# Side-chain replacements in a nanobody against Bacillus dihydrofolate reductase

The target is dihydrofolate reductase from Bacillus.

Target sequence: MINIIACVDLDFGIARDGDIPWHLPDDLRYFREKTEGSFVVMGSTTYKSLRKPLPNRTNIVLSRENNFNDEGVFTYSSIEPILILAKSVDVWIIGGEDIYSLFLPHAQRIYLTNILETFDYDKFFPAGNYLNEKFRIKSVTLGVIDDKNKHEHIFFGFERINDRGCRHVSI

Starting nanobody, numbered sequentially along the chain: QVQLQESGGGLVEAGGSLRLSCLGSGLTFDRYTMGWFRQAPGKEREFVASISRSGSFTNYADSVKGRFTISRDNAKNTVYLQMSSLKPEDTAVYYCAGLDMDGDEVWGQGTQVTVSS

Predicted complex (target, then binder):
Amino acid sequence: MINIIACVDLDFGIARDGDIPWHLPDDLRYFREKTEGSFVVMGSTTYKSLRKPLPNRTNIVLSRENNFNDEGVFTYSSIEPILILAKSVDVWIIGGEDIYSLFLPHAQRIYLTNILETFDYDKFFPAGNYLNEKFRIKSVTLGVIDDKNKHEHIFFGFERINDRGCRHVSI
Amino acid sequence: QVQLQESGGGLVEAGGSLRLSCLGSGLTFDRYTMGWFRQAPGKEREFVASISRSGSFTNYADSVKGRFTISRDNAKNTVYLQMSSLKPEDTAVYYCAGLDMDGDEVWGQGTQVTVSS
Repeated sequence: MINIIACVDLDFGIARDGDIPWHLPDDLRYFREKTEGSFVVMGSTTYKSLRKPLPNRTNIVLSRENNFNDEGVFTYSSIEPILILAKSVDVWIIGGEDIYSLFLPHAQRIYLTNILETFDYDKFFPAGNYLNEKFRIKSVTLGVIDDKNKHEHIFFGFERINDRGCRHVSI
Repeated sequence: QVQLQESGGGLVEAGGSLRLSCLGSGLTFDRYTMGWFRQAPGKEREFVASISRSGSFTNYADSVKGRFTISRDNAKNTVYLQMSSLKPEDTAVYYCAGLDMDGDEVWGQGTQVTVSS
């Protein structure tokens, strides 16, 4: 199953100049809890921004030009091997912008951490009307606010609406 | 293993200025979001300021906004806190901390700042 996970501001911004404007350990804890023990898929820019390959996860990098040879890291030039894998296991799409756009049509679930602020971004999660038209809210969890987590945030879980013409009444 | 060492603390009069430094040693300092936190005796530790990995984004607690400036020099593996218009309530142990993309934290030992009236 294809799952997307992202952290966004109020305008669905995700980055500027390859940098992330928030310090939010609660989101990183949530991200680890969702993805640990699983397959994670990212672009080469996102991979190069990591201090190391994400531990306790199989790291998949989507790149046409680079081959990454780190232990537990696999490189593919197209999404098709990943879509085949996703028939048998959960796969987590972790960014960036272009990678989210490639997998959004294939995603069954989307997990968004919404930071209740607006920052100056040049990269965005490709939501548009697609999220409202193709997905329903399944879960809403308030983020922790404390000495380490200064940004107010909400964890949203979305599930793809099946093409049966039914409208789900959410809470 | 990144290790953090704070310096530049001390005694200063109210209205004065102080510059804290935090030197990182070990791997890939530029992969960490960096921050300053403080803890006064008998109080909970509180957020002061943070800076993104490239330095493009900064955040401040309301209590220090306009008085404190966080900056970083990745070539020197150092983050700074320029403190001005210091008040007695700024008296605390100041901690440098780093957070990587997987949520791993690193903390310094702290440096004492004492603001006298």

All structures and binding outcomes here come from computational prediction, and none has been measured.

## Variant 1: S52->F

Replacing the binder's S52, in CDR2, with phenylalanine is predicted to weaken binding. A small hydroxyl gives way to a bulky ring, but neither design has a reliable pose, so contacts cannot explain the result. The starting sequence remains the current lead.

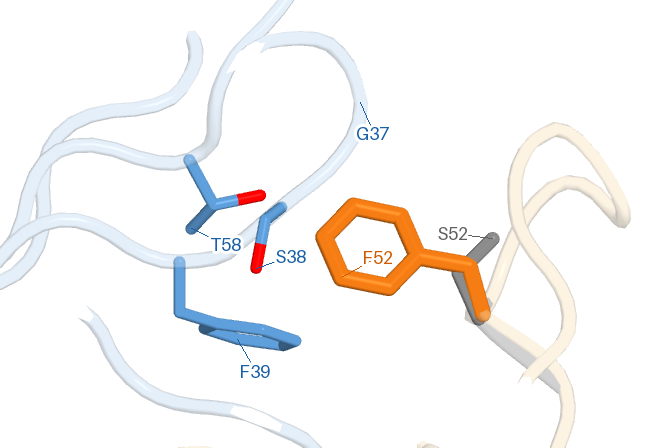
S52->F, with the old binder laid onto the new pose, showing the old side chain in gray, the new one in orange and target G37, S38, F39 and T58 in blue. Only one of the repeated predictions is pictured each time, with dashes for its possible hydrogen bonds; only those that persist from model to model count as bonds in the text.

## Variant 2: D104->W

D104->W, in CDR3, scores below the current lead. It trades a negative charge for a large aromatic group, and the binder's placement stays uncertain.

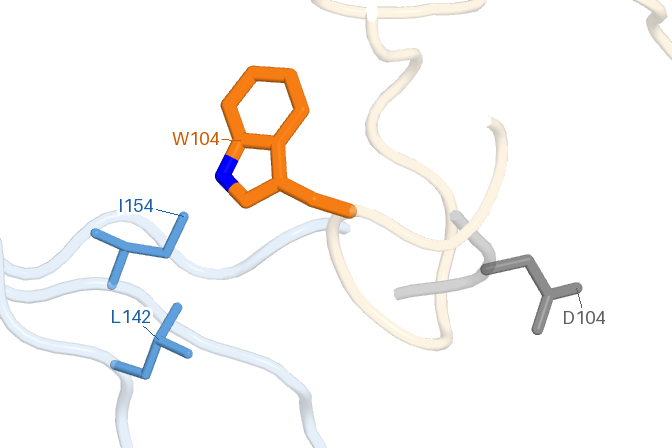
D104->W near target L142 and I154, with the old binder laid onto the new pose.

## Variant 3: L99->F

The CDR3 replacement L99->F is predicted to be deleterious. The side chain stays hydrophobic while becoming larger and flatter, and no dependable binding mode emerges to show why that matters.

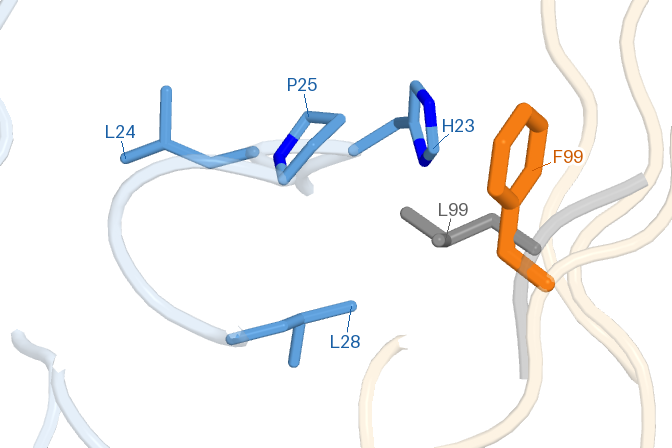
L99->F with target H23, L24, P25 and L28.

## Variant 4: Y32->I and L99->I

Together, Y32->I in CDR1 and L99->I in CDR3 are predicted to weaken binding. Both introduce a side chain that branches close to the backbone. The pose is unresolved, and the loss cannot be assigned to either one.

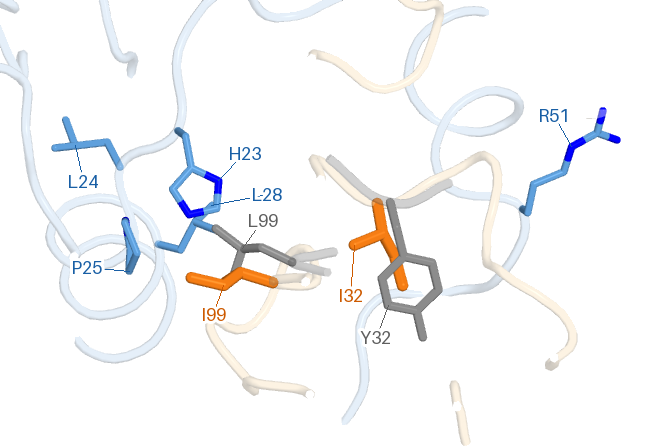
Y32->I and L99->I with target H23, L24, P25, L28 and R51.

## Variant 5: Y32->K

With Y32->K alone, the binder again scores below the current lead. A flexible, positive side chain replaces the aromatic ring, with no trustworthy contacts to compare.

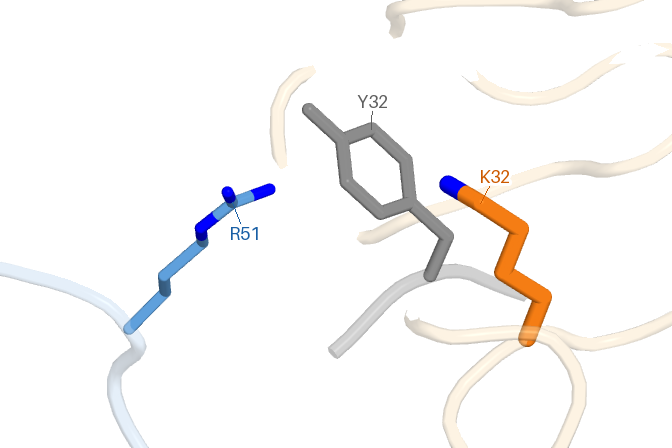
Y32->K with target R51.

## Variant 6: R53->G

R53->G, in CDR2, is predicted to be deleterious. Glycine removes the charged side chain and loosens the backbone, but the uncertain pose leaves the cause open.

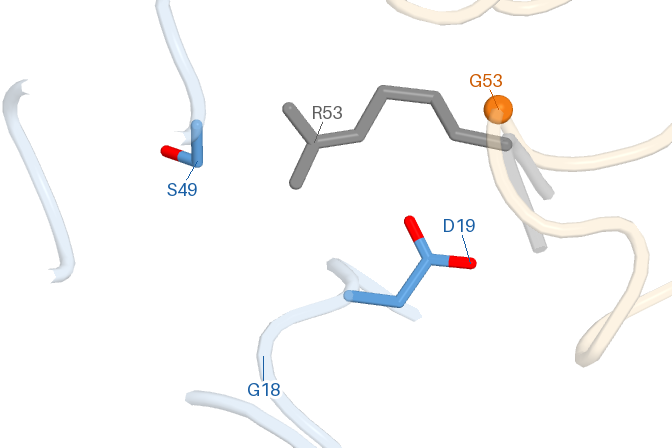
R53->G with target G18, D19 and S49.

## Variant 7: D102->K

Reversing a CDR3 charge with D102->K is predicted to weaken binding. Neither design docks convincingly, so no particular interaction can be blamed. The current lead is still the starting sequence.

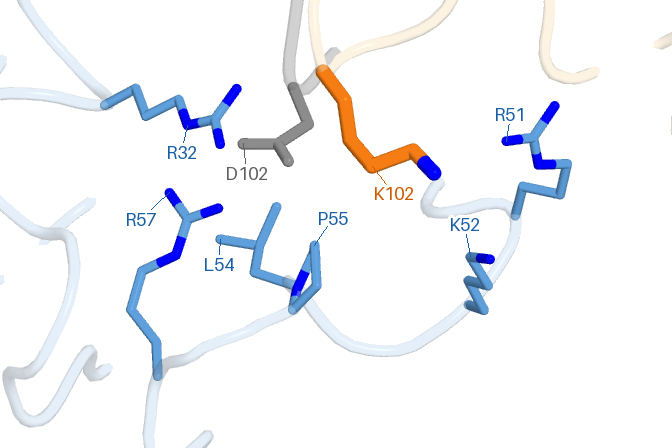
D102->K with target R32, R51, K52, L54, P55 and R57.

## Variant 8: T33->S

T33->S, in CDR1, is predicted to strengthen binding. The model now places the binder with confidence, and its S33 forms a hydrogen bond with target H23. Serine keeps threonine's hydroxyl but lacks its methyl group, which may let the hydroxyl approach the histidine more easily. This variant becomes the current lead.

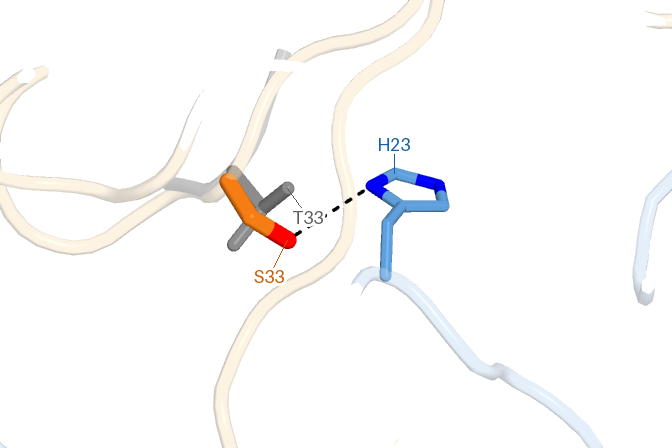
T33->S with target H23.

## Variant 9: S54->L

The CDR2 replacement S54->L scores far above the current lead. The binder's S54 lay against target D19 and hydrogen-bonded to it through both backbone and side chain. Leucine gives up the side-chain bond but keeps the backbone bond and the packing.

Contacts also shift in CDR1. Binder D30 gains a salt bridge with target R51, and binder S33 settles against target H23. Binder Y32 loses its hydrogen bond and packing with target R51, while binder R31 lets go of the target's K48 backbone and comes near the like-charged target K52. The benefit may therefore arise from a reseating of the loops as much as from leucine itself. L54 is carried forward.

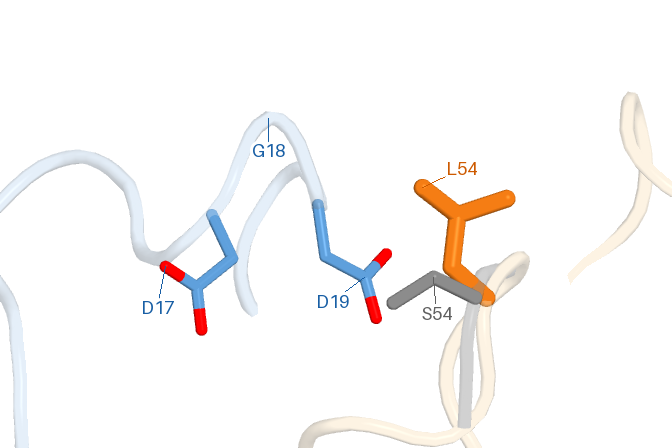
S54->L with target D17, G18 and D19.

## Variant 10: D100->K and D104->S

Combining D100->K and D104->S in CDR3 is predicted to weaken binding sharply. In the current lead, binder D100 only grazes target L28, while binder D104 forms a salt bridge with target R32. The variant has no reliable pose. Removing acidic groups and adding a lysine plausibly makes the loop a poor match for this arginine-bearing surface, although the two effects cannot be separated.

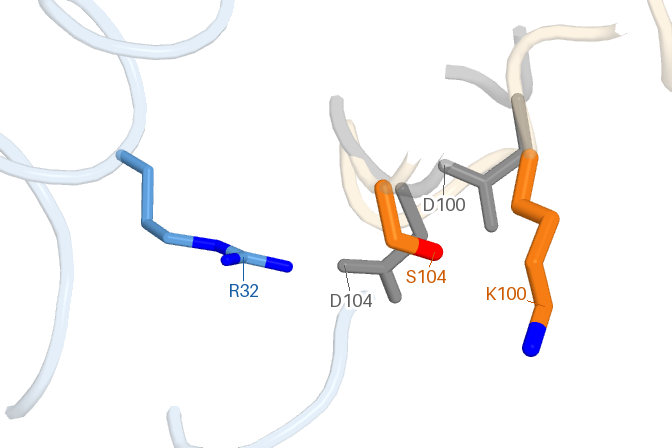
D100->K and D104->S near target R32, with the variant laid onto the earlier design's pose.

## Variant 11: D102->G

D102->G is predicted to be deleterious. The binder's aspartate forms salt bridges with target R32 and R57, makes a backbone hydrogen bond to that same R32, and rests against target P55. Glycine manages only a glancing contact with target L54.

Elsewhere, binder M101 leaves target L50, and CDR1 trades its D30 salt bridge for the earlier R31 and Y32 contacts. Since both lysine and glycine fare worse at position 102, the likely lesson is that a carboxylate suits the nearby target arginines. D102 stays.

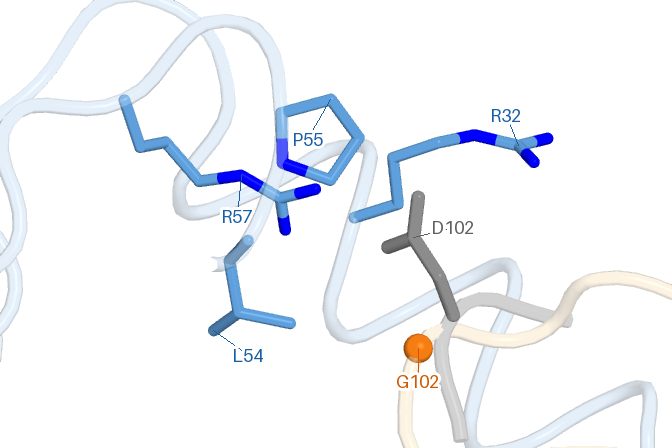
D102->G with target R32, L54, P55 and R57.

## Variant 12: R53->Y and G103->Y

The pair R53->Y in CDR2 and G103->Y in CDR3 is predicted to be beneficial. Binder R53 hydrogen-bonded to the backbone of target S49, whereas Y53 packs against target I20 and makes a backbone hydrogen bond to target D19. Binder G103 scarcely reached target L28, whereas Y103 lies across P25, L28 and R29 of a target helix.

Both rings cover nonpolar surface, which may outweigh the accompanying loss of the salt bridge between binder D102 and target R32. Neither replacement is tested alone, so the credit is shared, and both enter the current lead.

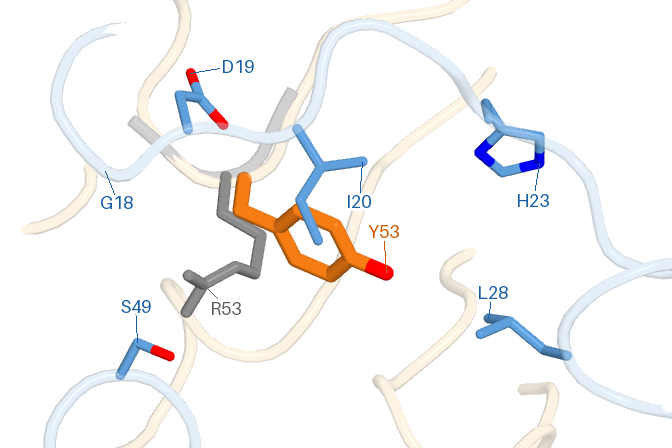
R53->Y with target G18, D19, I20, H23, L28 and S49.

## Variant 13: S50->A

S50->A, in CDR2, scores far below the current lead. Serine and alanine both pack against target H23, so the contacts do not account for so large a drop. The hydroxyl may help organize the binder's own structure, but that is conjecture. S50 is retained.

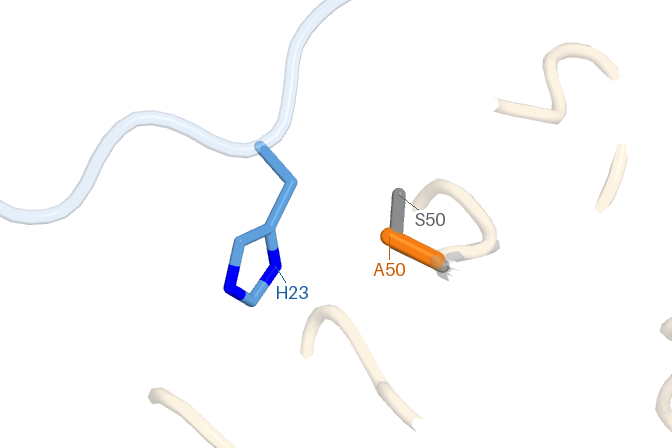
S50->A with target H23.

## Variant 14: Y53->M

Predicted binding weakens with Y53->M. Methionine preserves the backbone hydrogen bond to target D19 and the packing against target I20, and binder W107 even gains contact with target K148. No lost contact explains the result, though a rigid ring may fit this site better than a flexible chain. The current lead keeps Y53.

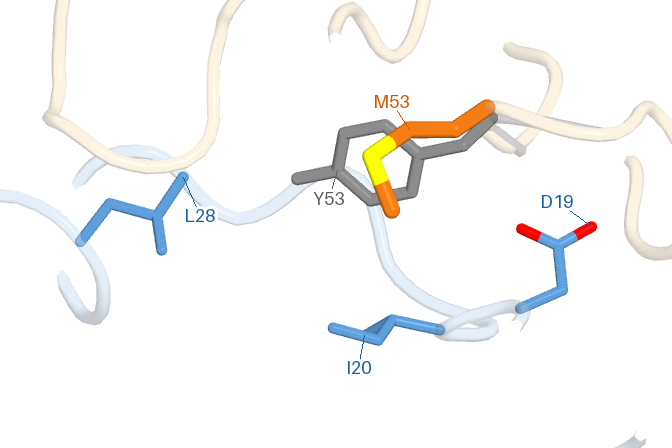
Y53->M with target D19, I20 and L28.

## Variant 15: L54->V

Shortening the binder's L54 through L54->V is predicted to be deleterious. Valine retains the backbone hydrogen bond and packing with target D19, and binder F57 gains contact with target I20, so the contacts offer no clear cause. Leucine outperforms both serine and valine, suggesting that its length or shape matters beyond hydrophobicity. It stays in place.

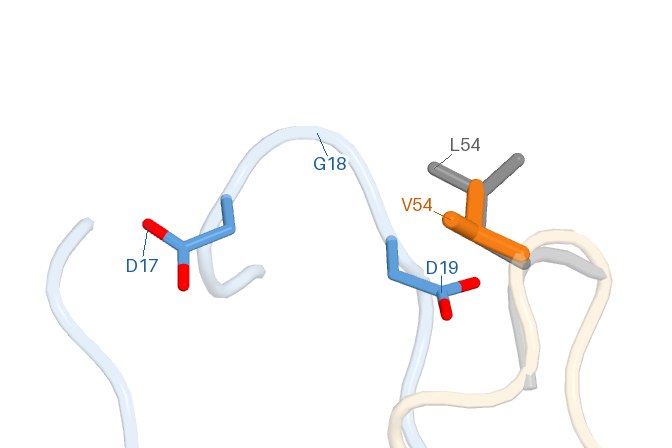
L54->V with target D17, G18 and D19.

## Variant 16: Y53->K

Y53->K is predicted to weaken binding greatly. Tyrosine engaged target D19 and I20, but with lysine the binder can no longer be placed reliably. Positive charge alone is an incomplete explanation, because earlier leads docked with arginine here. A broad, flat side chain may be what this position prefers, and Y53 is kept.

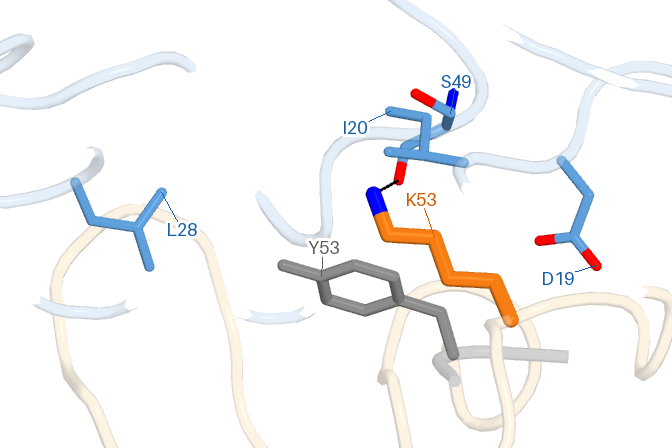
Y53->K with target D19, I20, L28 and S49.

## Variant 17: N59->H

The CDR2 replacement N59->H is predicted to be neutral. Binder N59 only brushes target K150 and H151. Histidine hydrogen-bonds to the backbone of target P21 and packs against target F119 and H151. The added contacts bring no clear gain, perhaps because burying a polar ring costs about as much as it returns. The current lead is unchanged.

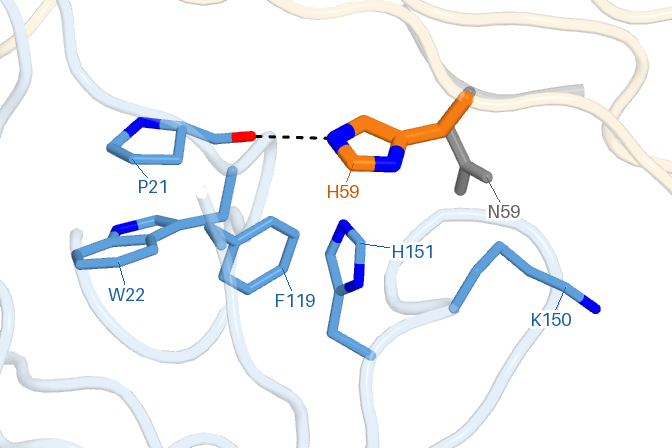
N59->H with target P21, W22, F119, K150 and H151.

## The resulting design

The best design overall is variant 12, carrying T33->S, R53->Y, S54->L and G103->Y. It scores far above the starting nanobody and has a confidently modelled interface.

Final sequence: QVQLQESGGGLVEAGGSLRLSCLGSGLTFDRYSMGWFRQAPGKEREFVASISYLGSFTNYADSVKGRFTISRDNAKNTVYLQMSSLKPEDTAVYYCAGLDMDYDEVWGQGTQVTVSS

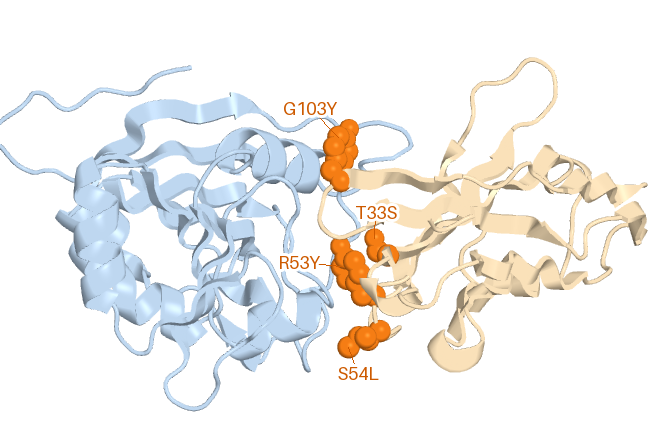
The final complex, with the target in pale blue, the binder in pale orange and the side chains that differ from the start as orange spheres.

## What this target wants from a binder

The predictions favor a CDR2 that wraps around target D19, hydrogen-bonding through the backbone of binder residues 53 to 56 and the side chains of S52 and S56. Within that loop, tyrosine is preferred at 53, against target I20, and leucine at 54. Beside target H23, the preference is for small hydroxyl side chains at binder positions 33 and 50.

In CDR3, the favored pattern mixes nonpolar packing with negative charge. Binder L99 and Y103 cover target P25 and L28, and binder M101 meets target L50. Binder D102 pairs with target R57, and binder D104 with target R32. Further modelled salt bridges, untested by replacement, join binder D30, E105 and R45 to target R51, K148 and D147, respectively.

The predictions argue against removing the acidic side chains of CDR3, dropping the hydroxyl at binder position 50, shortening L54, or putting methionine or lysine at 53. Added bulk at 52 or 99 and lysine at 32 also fare poorly, though only in designs with uncertain poses. Extra contacts, as at binder position 59, do not by themselves improve predicted binding.